Designing a nanobody against the tellurite resistance protein TerB

Our target was TerB, a tellurite resistance protein from Cytophagales, or possibly one domain of it. The site was a mostly helical surface in the later part of the chain, and the binder was a nanobody of 126 residues.

The target sequence: MDSTTKKALLLLKSLIFHYHGLDEEEREMLEKTADSIQAKDEMEWANNFIAEDYLSAFKRSRQFLSKVFIRMNESDRVKYLMEVWEETHKKGYVTEMETTAILTLSKDWQVEKKFLERVKD

The starting nanobody: QVQLVESGGGPVEAGGSLRLSCAASGRNFGLYAYAWFRQAPGKEREFLSVLAEAYGKESIADSVKGRFTMSRDPAKITVYLQMNGLKPEDTAVYYCAAFLATSDSDLTDLSEYDDWGQGTQVTVSS

In silico complex, binder last:
Amino acid sequence: MDSTTKKALLLLKSLIFHYHGLDEEEREMLEKTADSIQAKDEMEWANNFIAEDYLSAFKRSRQFLSKVFIRMNESDRVKYLMEVWEETHKKGYVTEMETTAILTLSKDWQVEKKFLERVKD
Amino acid sequence: QVQLVESGGGPVEAGGSLRLSCAASGRNFGLYAYAWFRQAPGKEREFLSVLAEAYGKESIADSVKGRFTMSRDPAKITVYLQMNGLKPEDTAVYYCAAFLATSDSDLTDLSEYDDWGQGTQVTVSS
């Protein structure tokens, strides 16, 4: 897995987790993901990318993520969206901002229908 | 799948008001489009109002526009239908319904809705 793909995976999770303020549990989930794909530097990059300007973070992240994820096959794009969706539920609640963000990404990546079909399951 | 339970129906005098509640349960509350429909005796089920909050979309049927208002409370996992200026022709069973809509879905199409409540009776006397 190349560094750009690692950056995209960590940015996806970091972006969504910031709607809860990136608490200790969410930070641990990010670290576990980074360890599993050997992406400690990419995790730090992703957190700094968001922290550089919180007001523009969603817009900037959408542009970066779309460029990377659209080149993946459809099943992988859906898999990664499902992963972050399920991780948000482990915290006991999902904000409306997280829900809107994930749906927006699913449309950006051209997998909106497939993602919702998987959520049904 | 979401489980839906309507409440708040009952008898009301013409010109009066009622607020219907639809308690939702299950995962993914924020992803669903939620709608109210009604069915008067001997008539087909009729679309009234829909909210698809995740897309920022809403719609209301012309027949009730200005009198009915849909809202929701995500903390209570509940959607509402506020009904004002009730008329005898509003007498019907009122249903809450939901489905996982895409951005291109027809939110007013009854056939799209997978999950339905049992209904609550509203009876408007003259």

Numbering runs sequentially along each chain, with no antibody scheme. Every structure and outcome here came from computation, without measurement, so real binding may differ.

In the starting model, the nanobody's CDR1 lay against target W85, T99 and their neighbors, CDR2 reached target L103 and E112, and CDR3 ran beside target K107, E112, K113 and K120. Each candidate was made from the best design so far, the parent, and compared with it. All edits were in the nanobody.

1. We began with L31Y/S103R/D114W, and predicted affinity fell sharply. In the parent, L31 of CDR1 rested on target W85, T99, L103, L116 and V119. In CDR3, S103 hydrogen-bonded to target E112, and D114 formed a salt bridge with target K120. All three grew bulkier, and the model could no longer place the binder reliably. This candidate alone could not assign the blame, and we kept the parent.

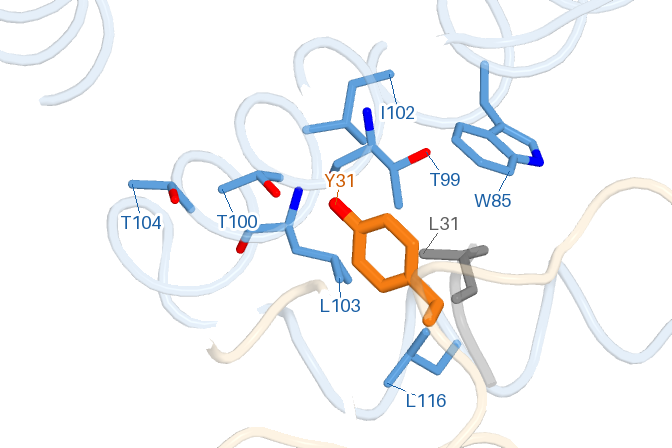
L31Y, with the candidate laid onto the parent's pose, showing the old side chain in gray, the new one in orange and target residues including W85, T99, L103 and L116 in blue. Throughout, dashed lines are the polar contacts of just the one model drawn; a bond that most other predictions lack is treated as absent in the text.

2. R27Q made the nanobody less likely to bind, by the model. The CDR1 arginine had formed a salt bridge with target E86, whereas glutamine only brushed target H89. Glutamine is polar but uncharged, so the lost charge pairing was the likely cost. R27 stayed.

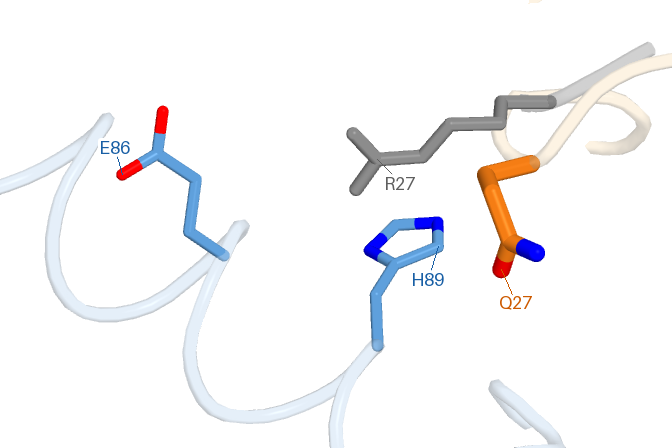
R27Q beside target E86 and H89.

3. The predicted effect of L100Q was strongly negative. This CDR3 leucine had leaned against target K120, and with glutamine there was no dependable pose to inspect. Lysine has a long hydrocarbon stem beneath its charge, which plausibly suited leucine better than a polar amide. The edit was dropped.

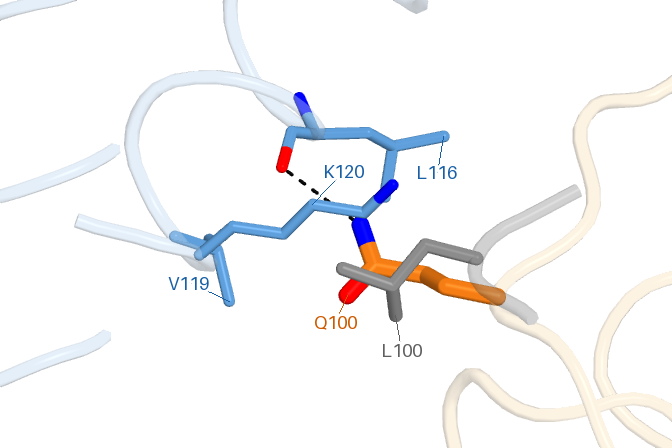
L100Q with target L116, V119 and K120.

4. With S103R alone, predicted affinity dropped steeply. The serine had sat against target K107 and hydrogen-bonded to target E112 through both backbone and side chain. Arginine left the binding pose uncertain, perhaps because it brought a long, positively charged group next to K107. This edit was therefore damaging without its partners from the first candidate, and we set it aside.

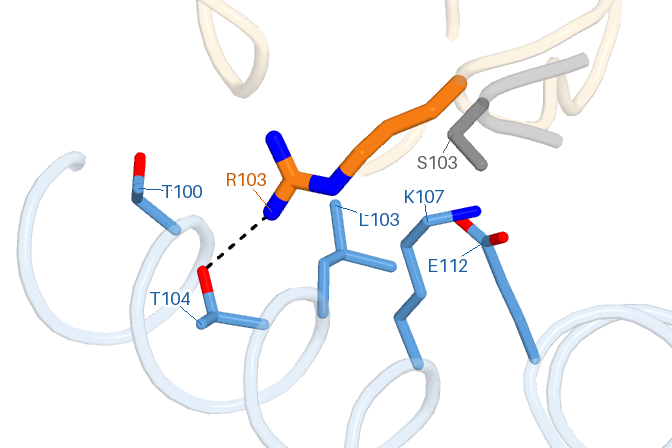
S103R among target L103, K107 and E112.

5. Next came R27V, for which the predicted effect was negative. A short, nonpolar valine could not replace the salt bridge to target E86, and the model settled on no trustworthy arrangement. As with glutamine, the result pointed to the value of arginine's charge and reach. We were still working from the starting design.

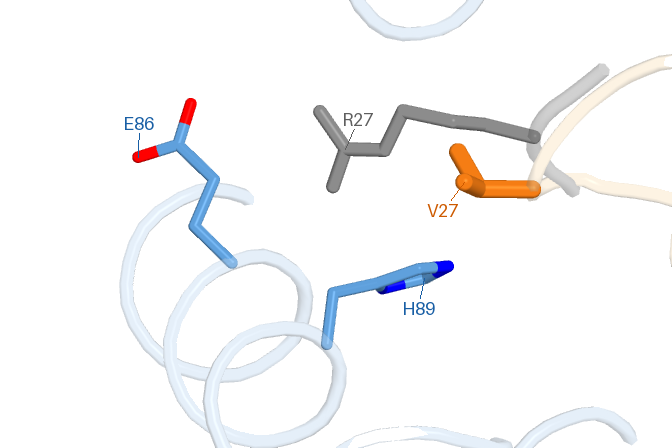
R27V near target E86 and H89.

6. A54G, in CDR2, raised predicted affinity. Alanine had only grazed target T99, T100 and L103, while glycine made a backbone hydrogen bond to T100. Removing the methyl group may have let the loop settle differently. The gain came even though binder L31 lost touch with target T99 and L116, and framework R72 lost its salt bridge to target E96. This became the parent.

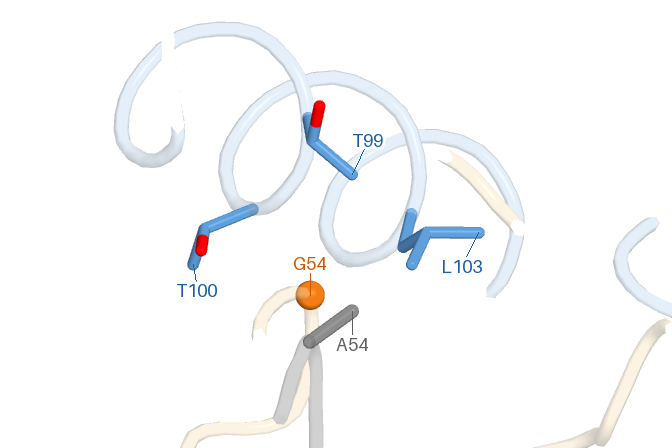
A54G facing target T99, T100 and L103.

7. Predicted affinity rose with G30Y/G54A/Y55R. In CDR1, G30 had hardly reached target T99, but tyrosine spread across target T95, E96 and T99. The restored A54 kept the backbone bond to target T100 and rested on T99, so that bond did not require glycine. In CDR2, R55 still lay against target L103 and replaced tyrosine's hydrogen bond to target E112 with a salt bridge. Binder R72 also recovered its pairing with target E96. No edit could be credited separately, and all three were carried forward.

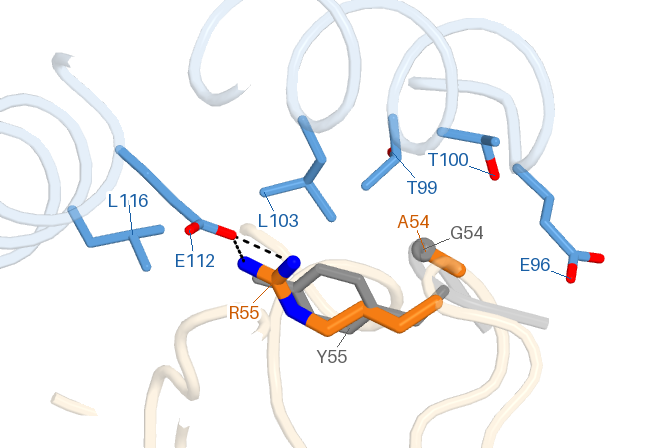
G54A and Y55R with target E96, T99, T100, L103 and E112.

8. By the model, R27Y/N28M/L31F was far less likely to bind. Y27 lay against target W85 and H89 but gave up the salt bridge to E86. M28 touched target W85 and V119 but lacked asparagine's hydrogen bond to H89. F31 reached target F115 while losing V119. Trading polar partnerships for hydrophobic bulk may have been the problem, although the edits were not separated. The parent stood.

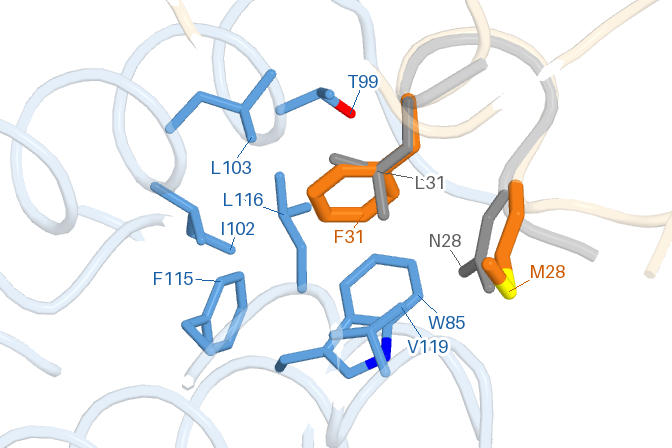
L31F and N28M with target W85, T99, L103, F115 and V119.

9. L100I/A101P/S103N, all in CDR3, had a large negative predicted effect. I100 touched target L116 as well as K120, and P101, like alanine, only skimmed L116. N103 kept the backbone bond to target E112 but lost the side-chain bond and the contact with target K107. Over in CDR2, A54 lost its hold on target T99 and T100, and R55 ended up near the like charge of K107. The combination seemed to disturb the wider fit, and we discarded it.

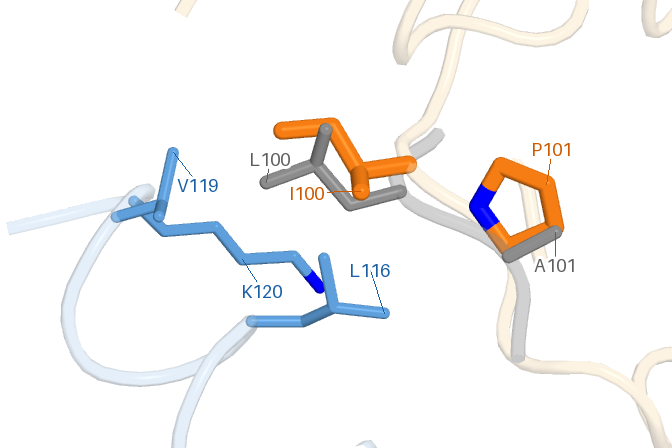
L100I and A101P beside target L116, V119 and K120.

10. N28D/Y30R/L31I left predicted affinity about the same. D28 hydrogen-bonded to target W85 as well as H89, and touched V119. R30 bonded to the backbone of target V94 and stayed against T95 and E96, but lost tyrosine's contact with T99. I31 added target L116 to leucine's contacts. Gains and losses may have cancelled in CDR1, and the parent was retained.

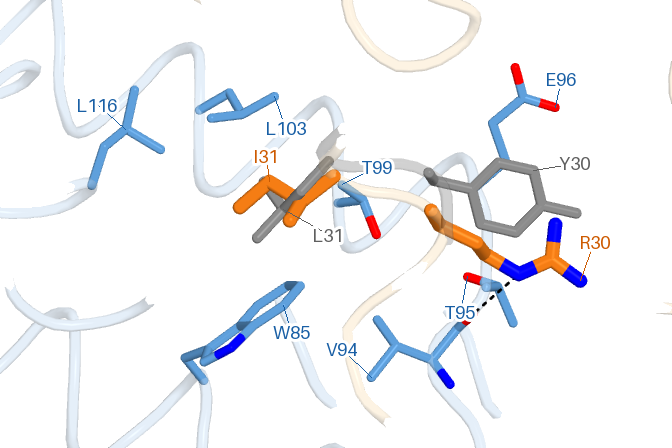
L31I and Y30R with target W85, V94, T95, E96, T99 and L116.

11. For L31P, predicted affinity fell. Leucine had spanned target W85, T99, L103 and V119, whereas proline reached only W85 and T99. Binder A54 also lost its backbone bond to target T100. Proline is compact and constrains the backbone, so it probably covered this largely hydrophobic patch poorly. We did not keep it.

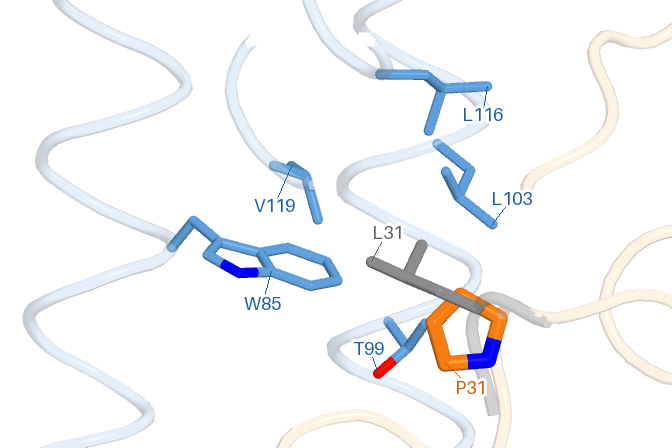
L31P against target W85, T99, L103, L116 and V119.

12. The predicted effect of E53S was positive. This CDR2 glutamate had sat close to target E96, putting negative charge beside negative charge. Serine removed that pairing and hydrogen-bonded to E96 instead. Relief of the repulsion was a reasonable explanation, and it came at the apparent cost of a contact between binder T102 and target K113. The candidate became our parent.

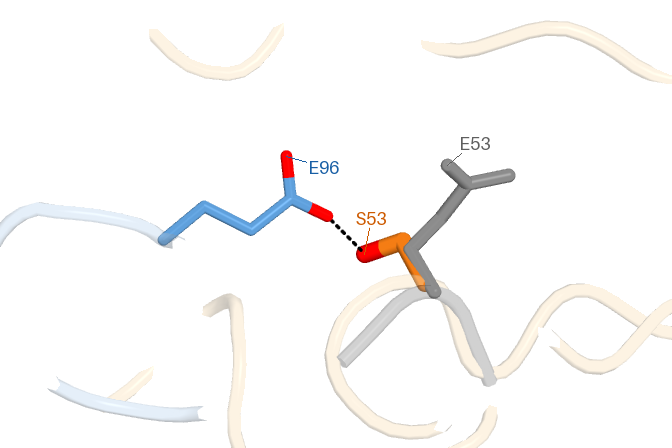
E53S next to target E96.

13. L31W made binding less likely in the model. Tryptophan kept leucine's contacts and added target I102, F115 and L116, while binder T102 also gained L116. The contacts alone did not explain the decline. The large, rigid ring may have fitted only with strain, a reminder that touching more of a target need not help. Leucine remained.

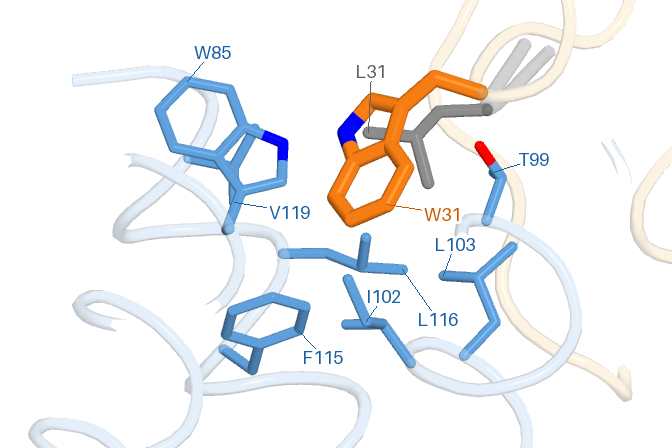
L31W among target W85, T99, I102, L103, F115, L116 and V119.

14. With L31I on its own, predicted affinity rose. Isoleucine held on to target W85, T99, L103 and V119 and added L116, while nearby binder N28 gained a hydrogen bond to T99. Isoleucine is the same size as leucine but branches closer to the backbone, so shape was the likely advantage. An edit that had come in a neutral combination earlier now entered the parent.

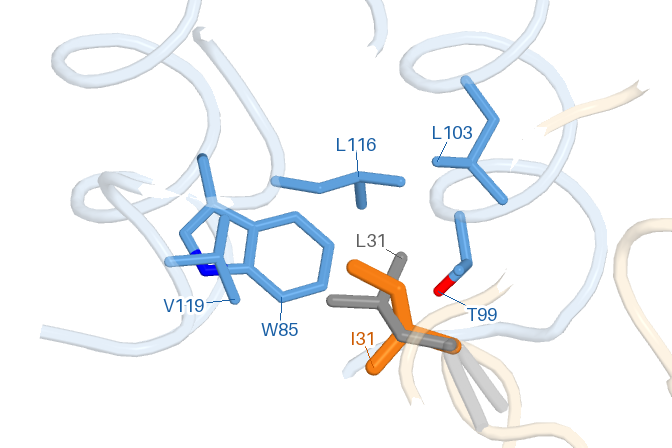
L31I against target W85, T99, L103, L116 and V119.

15. S103Q had essentially no predicted effect. Glutamine kept the contact with target K107 and the backbone bond to target E112. Serine's side-chain bond to E112 was lost, while binder D104 gained a salt bridge to K107, perhaps in compensation. Since this long, neutral residue was tolerated, arginine's earlier trouble probably involved more than size. We stayed with serine.

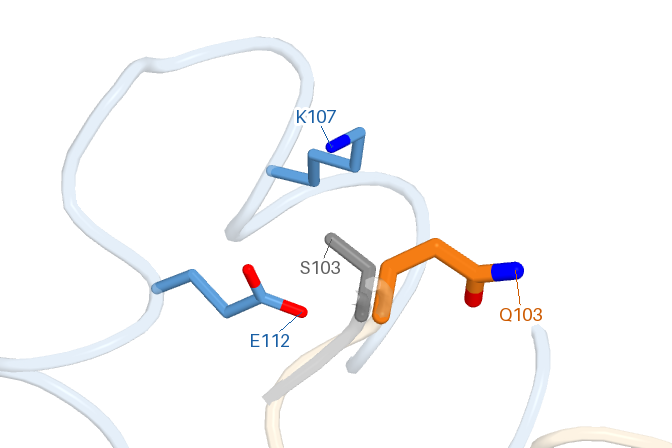
S103Q beside target K107 and E112.

16. Predicted affinity went down with I31V. Just one carbon smaller, valine kept only target L103 from isoleucine's patch. Binder N28 lost its bond to target T99, and binder D114 its salt bridge to target K120. New hydrogen bonds from binder Q1 and N28 to the backbone of target D121 and V119, respectively, did not make up for this. Valine seemed too short, and I31 stayed.

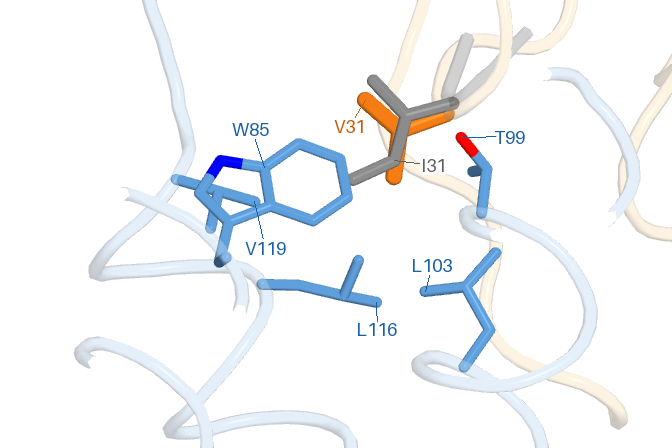
I31V with target W85, T99, L103, L116 and V119.

17. After L100Y, the nanobody was much less likely to bind, by the model. Leucine in this parent rested on target L116 and K120, whereas tyrosine lay on V119 and K120. In CDR1, I31 lost target V119, N28 lost its bond to T99, and R27 came away from H89. The ring may have intruded on space that CDR1 needed. The parent was unchanged.

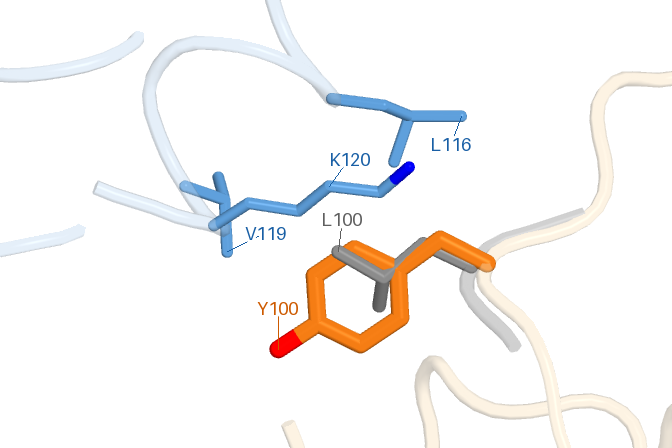
L100Y near target L116, V119 and K120.

18. A54P lowered predicted affinity. Proline touched target E96, T99, T100 and L103, but alanine's backbone bond to T100 disappeared, which fits proline's lack of an amide hydrogen. Farther away, binder R27 lost target E86 and H89, and binder N28 lost W85. The added local contact apparently came with a shift of the whole interface, so we kept alanine.

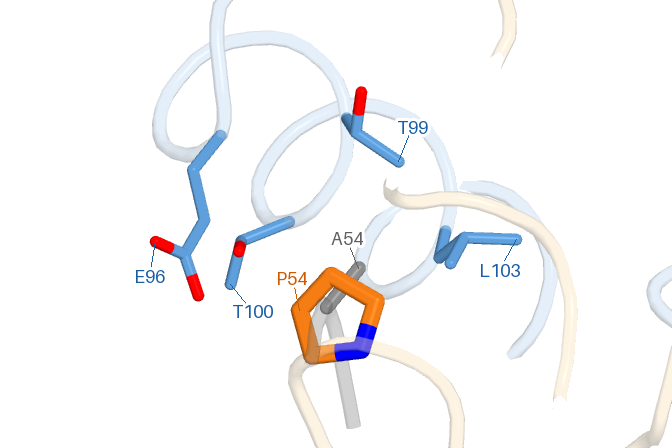
A54P facing target E96, T99, T100 and L103.

The best design overall was candidate 14, which differed from the start by G30Y/L31I/E53S/Y55R. Its predicted affinity was far higher, and its modelled interface was confident.

The final nanobody: QVQLVESGGGPVEAGGSLRLSCAASGRNFYIYAYAWFRQAPGKEREFLSVLASARGKESIADSVKGRFTMSRDPAKITVYLQMNGLKPEDTAVYYCAAFLATSDSDLTDLSEYDDWGQGTQVTVSS

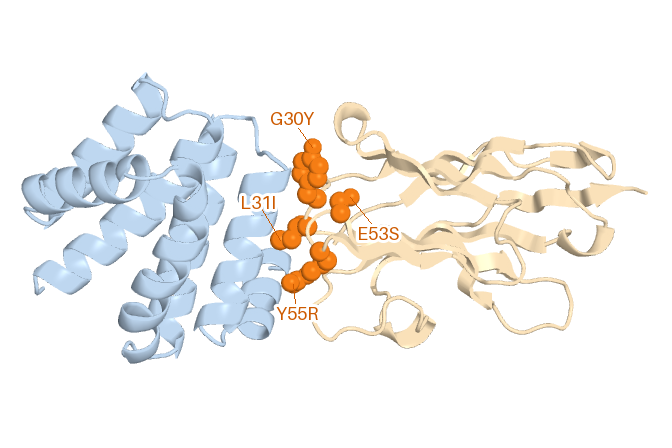
The whole final complex, with the target in pale blue, the binder in pale orange and the side chains that differ from the start as orange spheres.

So what did this target want from a binder? At the patch formed by target W85, T99, L103, L116 and V119, the predictions favored a medium-sized aliphatic residue at binder position 31, with isoleucine ahead of leucine. Valine and proline covered too little, and tryptophan did worse despite touching more. They also favored leucine at binder position 100, against target L116 and K120, over glutamine or tyrosine.

Around this center, the predictions favored matching the target's charges. Binder R27 paired with target E86, and replacing it was costly. Binder R55 paired with target E112, binder R72 with target E96, and binder D114 with target K120, though none of these was tested alone. Binder Y30 covered target T95, E96 and T99, sharing its credit with the edits that accompanied it, while N28 supplied hydrogen bonds to target H89 and T99.

Finally, the predictions favored neutral serine over glutamate at binder position 53, near target E96, and serine or glutamine over arginine at position 103, near target K107. At position 54 they favored glycine or alanine, both able to make a backbone bond to target T100. The things to avoid, by the model, were like charges side by side, proline at binder positions 31 and 54, and large rings where a branched aliphatic side chain already fitted.